The starting design is a 75-residue helical minibinder, modelled with its third and fourth helices lying against dihydroorotate dehydrogenase from Paremcibacter congregatus. All structures and binding effects here are computed by a model, not measured.

Target sequence: MPDREEYDRLVYKIIPTCDWEAACVAGVYTGSADDQRDGYIHFSTREQVRGTLARHFAGQDNLLLLAVVANDLDSSALKYETSRRGEKFPHLYGNLFPSAVEARYMIHLTEAGEHSVEF

Starting design: RTLREKVAEFIEKMKSGSPEEEEAFERFAENELLEAKLPPDVKANIRRLLREPEYRKKQIQTFLEALLRLIESLQ

The binder's Val42, Phe63, Ala66 and Leu70 gather around target Val25, a hydrophobic residue on a helix. From binder helix 3, Asn45 hydrogen-bonds to that valine's backbone and Asp41 rests on target Ala26. Along helix 4, Gln59 lies against target Pro98 and Ser99, Thr62 touches target Cys24, and Arg69 forms a salt bridge with target Glu21 while sitting near the like charge of target Arg104. Each mutant is made by replacing residues in the best binder so far, called the parent.

Q: Thr62, on helix 4, rests against target Cys24. What does Thr62→Trp do?

A: It is predicted to boost binding, and this mutant becomes the parent. The binder shifts, and Trp62 lies against target Trp20, Val101, Ala103 and Arg104. Binder Glu65 gains a salt bridge to target Arg104 and Asn45 a hydrogen bond to the backbone of target Cys24, while Asp41, Gln59 and Ala66 give up some packing. The broad indole ring probably spans a surface between the target's helix and strand that threonine is too small to cover.

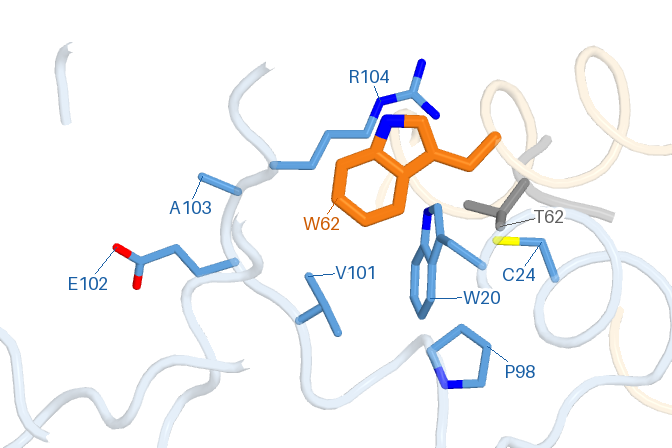
Thr62→Trp, with the old side chain gray, the new one orange and target residues blue, including Trp20, Val101, Ala103 and Arg104. Only one of the repeated predictions is pictured each time, with dashes for its possible hydrogen bonds; the discussion ignores those that don't recur across predictions.

Q: Asn45 hydrogen-bonds to the backbone of target Cys24 and Val25, Ala66 now touches target Glu21, and Leu70 grazes target Val25. How does Asn45→Val + Ala66→Trp + Leu70→Trp fare?

A: The predicted effect is strongly negative, and the model cannot place the binder reliably. Valine's side chain cannot make those hydrogen bonds, and the tryptophans may crowd the target helix, but the blame cannot be divided.

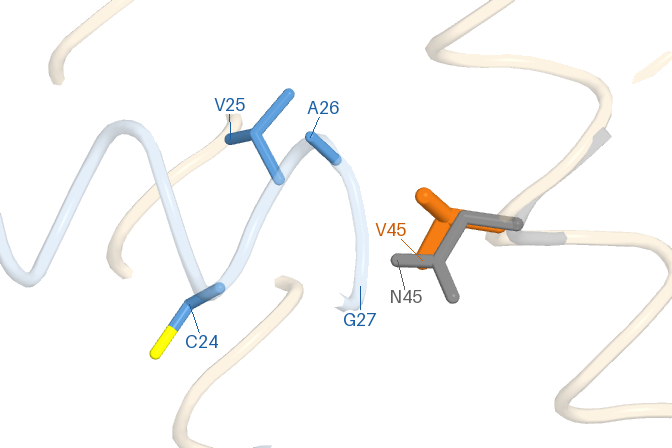
Asn45→Val, overlaid on the parent's pose beside target Cys24, Val25, Ala26 and Gly27.

Q: Asn45 holds the target backbone, loop residue Tyr55 brushes target Ser99, and Arg69 pairs with target Glu21. What about Asn45→Thr + Tyr55→Asn + Arg69→Phe?

A: This mutant is predicted to diminish binding greatly. Thr45 keeps the hydrogen bond to target Val25 but loses the one to Cys24. Phe69 still touches target Glu21 but cannot form a salt bridge, and Val42 comes away from target Val25. These losses plausibly outweigh the contacts Trp62 gains.

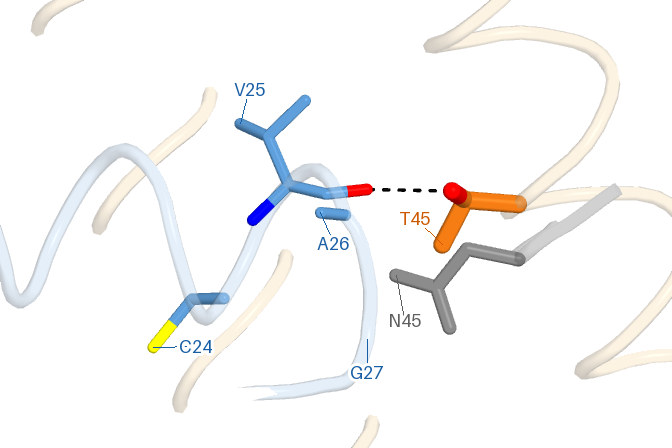
Asn45→Thr beside target Cys24, Val25, Ala26 and Gly27.

Q: Glu65, on helix 4, forms a salt bridge with target Arg104. What follows from Glu65→Asp, which carries the same charge?

A: The predicted effect is negative. Asp65 has no lasting target contact, Trp62 moves from target Arg104 toward Cys24 and Pro98, and Asn45 loses its bond to target Cys24. Being one carbon shorter, aspartate probably cannot reach the arginine.

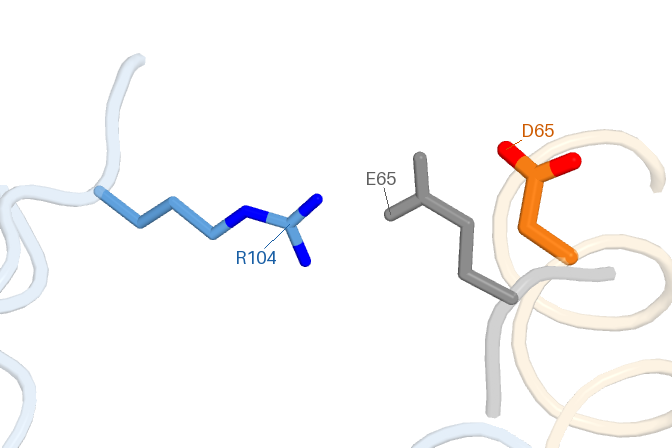
Glu65→Asp with target Arg104.

Q: Tyr55 brushes target Ser99, while on helix 4 Lys58 hydrogen-bonds to the backbone of target Glu102 and Phe63 covers target Val25. What does Tyr55→His + Lys58→Val + Phe63→Ala do?

A: Predicted binding is sharply diminished. His55 and Val58 make no steady contact, and Ala63 only grazes target Cys24. Losing the hydrogen bond and the hydrophobic cover together is the likely cause.

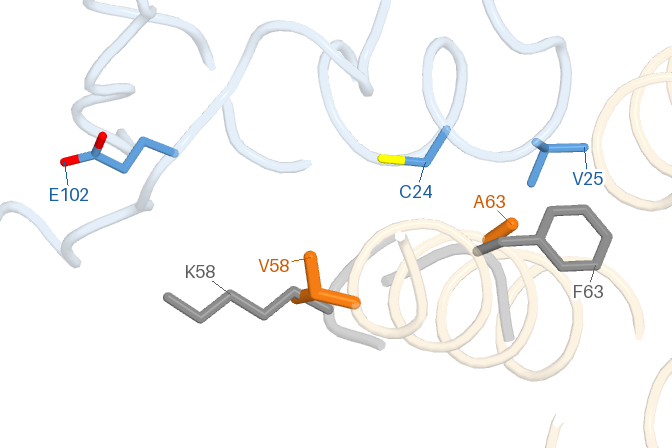
Phe63→Ala and Lys58→Val with target Cys24, Val25 and Glu102.

Q: Trp62 lies against target Trp20, Val101, Ala103 and Arg104. How does Trp62→Arg compare?

A: Its predicted effect is strongly negative, and no dependable binding arrangement emerges. Arginine is long but lacks the broad aromatic face, and its charge may be unwelcome on a largely nonpolar patch beside target Arg104.

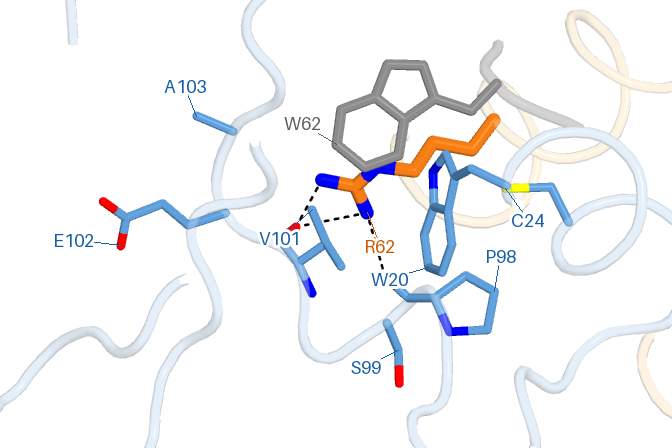
Trp62→Arg among target residues including Trp20, Cys24, Val101 and Ala103.

Q: Tyr55, in the loop before helix 4, lightly touches target Ser99. What happens with Tyr55→Phe?

A: Predicted binding is essentially unchanged, and the parent stays. Phe55 has no steady target contact, which suggests that the hydroxyl and its faint touch contribute little.

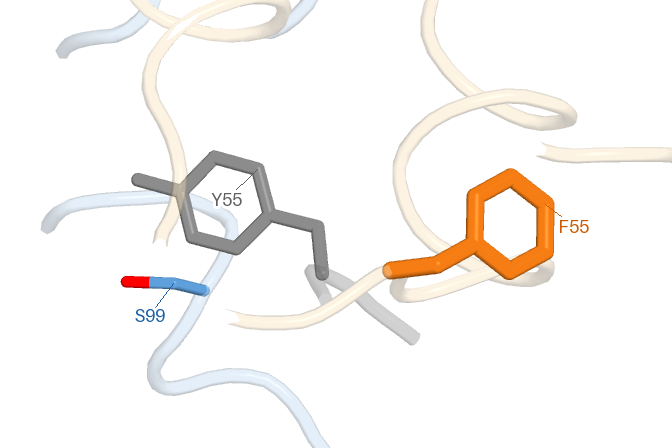
Tyr55→Phe near target Ser99.

Q: Lys58 bonds to the backbone of target Glu102, Phe63 sits on target Val25, and Arg69 pairs with target Glu21. What is the effect of Lys58→Arg + Phe63→Glu + Arg69→His?

A: The combination is predicted to diminish binding severely, leaving the binder's position uncertain. Glutamate would put a charge against a hydrophobic residue, and mostly neutral histidine is a poor salt-bridge partner. Either could contribute, as could the replacement at 58.

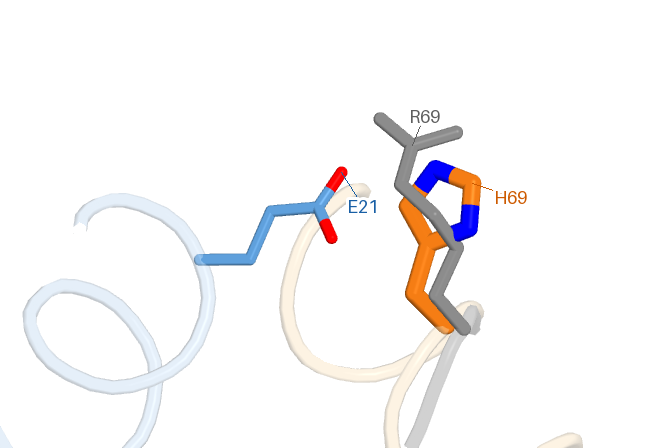
Arg69→His, overlaid on the parent's pose beside target Glu21.

Q: Glu32, on helix 2, has no steady target contact, Gln59 rests on target Ser99, and Ala66 on target Glu21. How does Glu32→Phe + Gln59→Tyr + Ala66→Met turn out?

A: The predicted effect is large and negative. With no trustworthy complex to inspect, one can only suspect that the bigger side chains at 59 or 66 hold helix 4 away from the target.

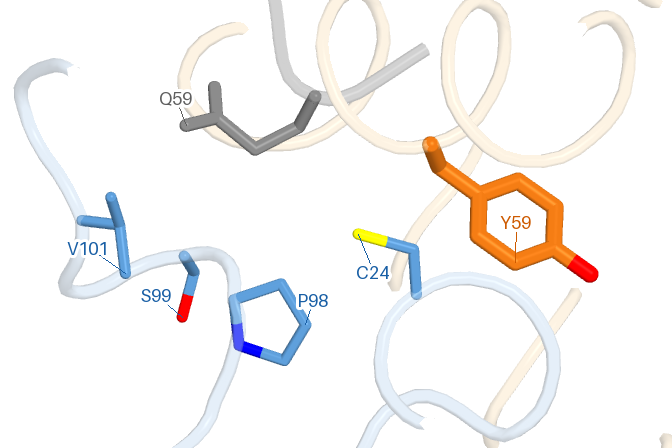
Gln59→Tyr, overlaid on the parent's pose with target Cys24, Pro98, Ser99 and Val101.

Q: Loop residue Arg56 skims target Asp72 and Ser99. What does Arg56→His do?

A: The predicted effect is about neutral, so the parent is kept. His56 makes no lasting contact, and Asn45 loses its packing against target Val25 but keeps its hydrogen bonds. The arginine's charge apparently gains little from the nearby aspartate.

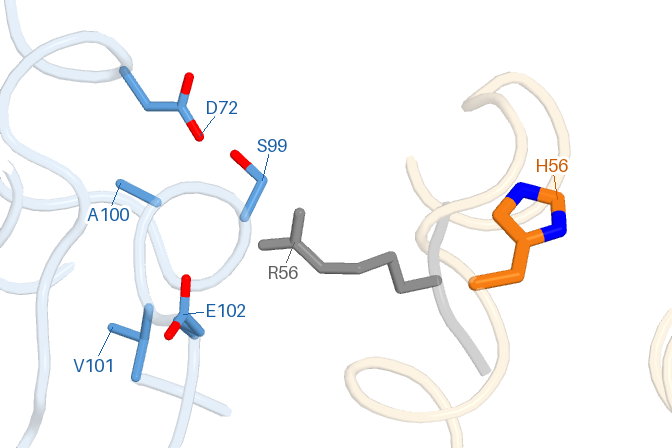
Arg56→His near target residues including Asp72 and Ser99.

Q: Phe63 presses against target Val25. What comes of Phe63→Gln alone?

A: It is predicted to diminish binding greatly, and the binder finds no convincing placement. This mutant isolates position 63 as important. A polar amide probably cannot match the ring in covering the valine or supporting the binder's own packing.

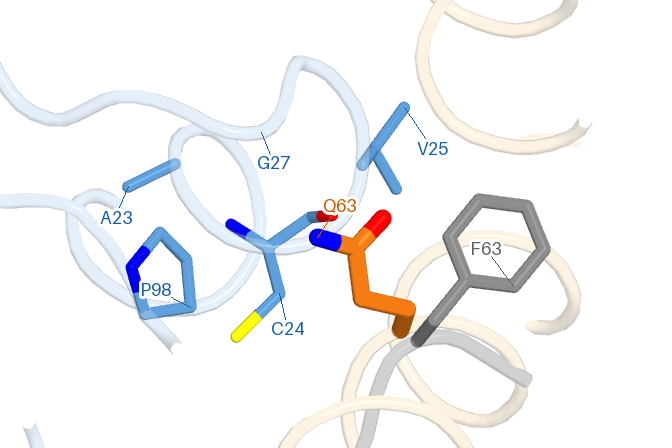
Phe63→Gln, overlaid on the parent's pose with target residues including Cys24, Val25 and Pro98.

Q: Tyr55 brushes target Ser99, Arg56 skims target Asp72 and Ser99, and Leu70, on helix 4, grazes target Val25. How does Tyr55→Phe + Arg56→Asn + Leu70→Met fare?

A: The predicted effect is positive, and all three replacements pass into the new parent. Phe55 and Asn56 make no steady contact, Met70 still only grazes target Val25, and Trp62 loses its contact with target Trp20, so the contacts do not explain the gain. Tyr55→Phe alone is neutral, which points to the other replacements or to the combination.

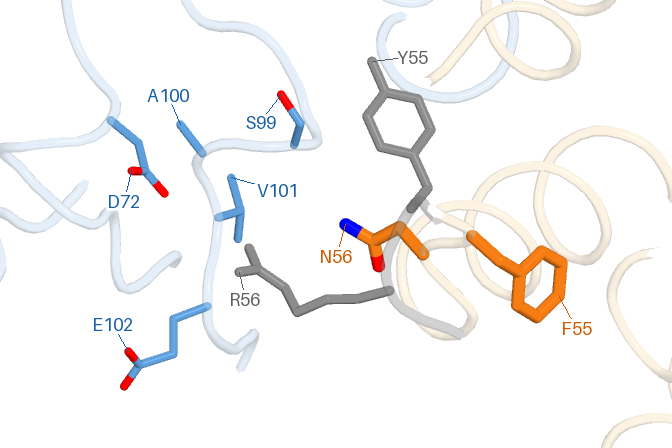
Arg56→Asn and Tyr55→Phe near target residues including Asp72, Ser99 and Glu102.

Q: Trp62 now rests on target Val101, Ala103 and Arg104. What about Trp62→Phe, another aromatic residue?

A: Predicted binding is much diminished. Phe62 still touches target Val101 and Arg104 but misses Ala103. Taken with threonine and arginine, this suggests that the site favors the full breadth of the indole.

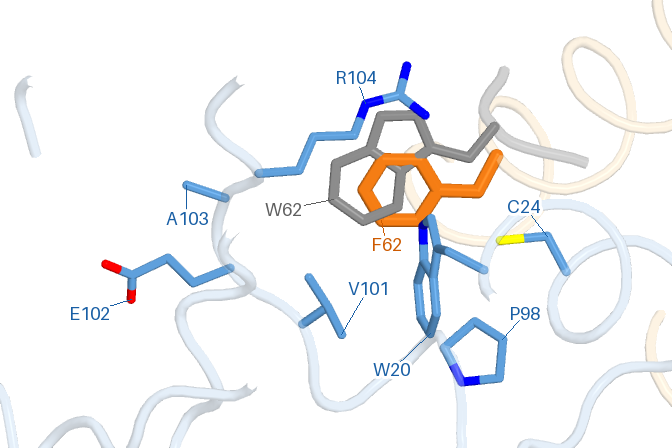
Trp62→Phe among target residues including Val101, Ala103 and Arg104.

Q: On helix 3, Val42 touches target Val25 and Arg48 hydrogen-bonds to the backbone of target Ala26. On helix 4, Leu67 just reaches target Val25. What does Val42→Lys + Arg48→Lys + Leu67→Arg do?

A: A strongly negative effect is predicted, with no reliable pose. Charges at 42 and 67 would probably disrupt the hydrophobic cluster around target Val25, though the replacement at 48 may also matter.

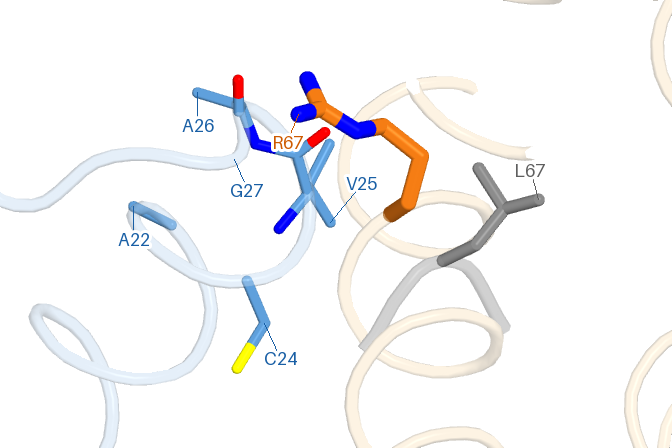
Leu67→Arg, overlaid on the parent's pose with target residues including Ala22, Val25 and Ala26.

Q: Lys58 bonds to the backbone of target Glu102, Phe63 covers target Val25, and Ala66 meets target Glu21. What follows from Lys58→His + Phe63→Leu + Ala66→Glu?

A: This mutant is predicted to diminish binding steeply, and the model settles on no clear complex. Histidine may miss the hydrogen bond, leucine offers less surface than phenylalanine, and Glu66 could repel target Glu21. Their shares cannot be separated.

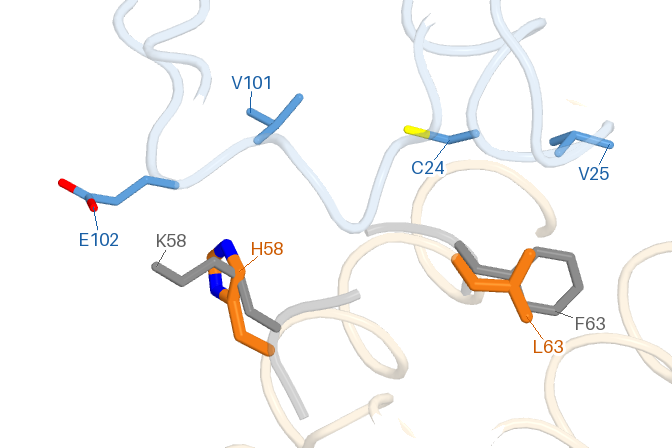
Lys58→His and Phe63→Leu, overlaid on the parent's pose with target Cys24, Val25, Val101 and Glu102.

Q: Leu67 makes only glancing contact with target Val25. How does Leu67→Gln turn out?

A: The predicted effect is strongly negative, and the binder cannot be placed with confidence. So light a contact hardly explains this. Leucine may instead help pack the binder's helices together, a job that suits polar glutamine poorly.

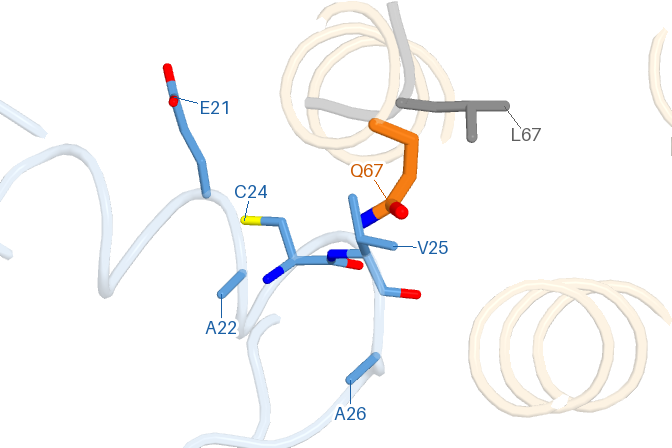
Leu67→Gln, overlaid on the parent's pose with target residues including Glu21, Ala22 and Val25.

Q: At the same position, on the edge of target Val25, what does Leu67→Val do?

A: It is predicted to diminish binding, though less than glutamine does. Val67 still grazes target Val25. Staying hydrophobic seems to help, but valine is smaller and less suited to a helix, so it may support the fold less well than leucine.

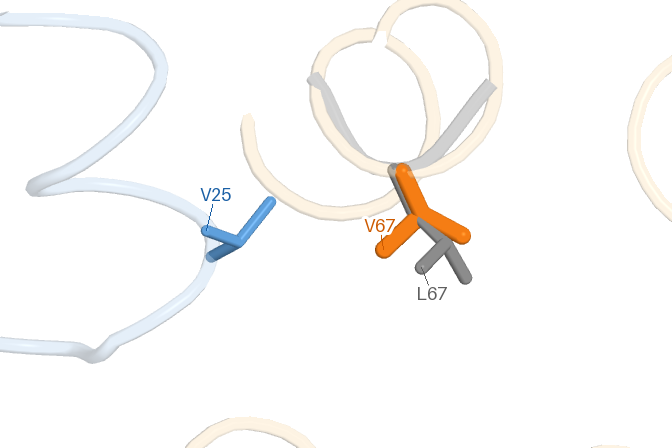
Leu67→Val beside target Val25.

Q: Asn45 bonds to the backbone of target Cys24 and Val25, Lys58 to that of target Glu102, and Glu65 pairs with target Arg104. What about Asn45→Arg + Lys58→Arg + Glu65→Arg?

A: The predicted effect is heavily negative, with no credible arrangement of the complex. Arg65 would face a like charge in target Arg104, and Arg45 may be too long for asparagine's close backbone bonds, but neither is tested alone.

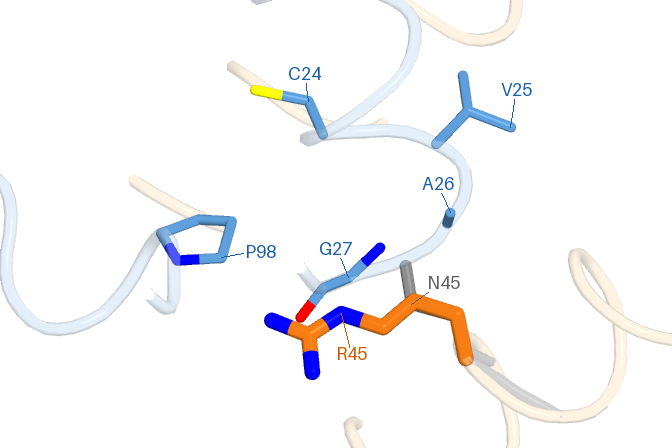
Asn45→Arg, overlaid on the parent's pose with target residues including Cys24, Val25 and Ala26.

The best design overall carries Tyr55→Phe + Arg56→Asn + Thr62→Trp + Leu70→Met. Together these are predicted to boost binding greatly over the start, and the interface is modelled with confidence.

Final design: RTLREKVAEFIEKMKSGSPEEEEAFERFAENELLEAKLPPDVKANIRRLLREPEFNKKQIQWFLEALLRMIESLQ

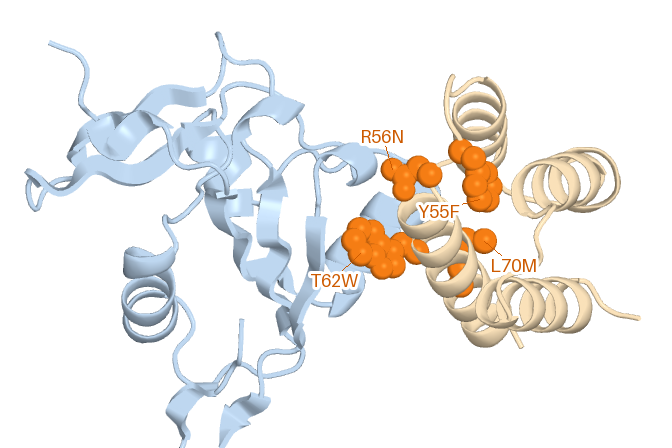
The final complex, with the target pale blue, the binder pale orange and the side chains that differ from the start as orange spheres.

Against this target, the predictions favor a binder that covers two neighboring patches. At target Val101, Ala103 and Arg104, they prefer tryptophan at binder position 62 to threonine, phenylalanine or arginine. Around target Val25, they favor a hydrophobic cluster of binder Phe63 and Val42, supported by Leu67.

Beside these patches, they favor a glutamate at 65, long enough to reach target Arg104. The best design also keeps Arg69 paired with target Glu21, a small Ala66 against that same residue, and Gln59 on target Ser99, while Asn45, Arg48 and Lys58 hydrogen-bond to the target's backbone. These six, like Val42, are replaced only in combinations, so their individual importance is less certain.

Binder loop positions 55 and 56 appear to tolerate change. The predictions argue against polar or charged side chains in the hydrophobic cluster, smaller residues at 62 or 67, and shortening or reversing the charged partner of target Arg104.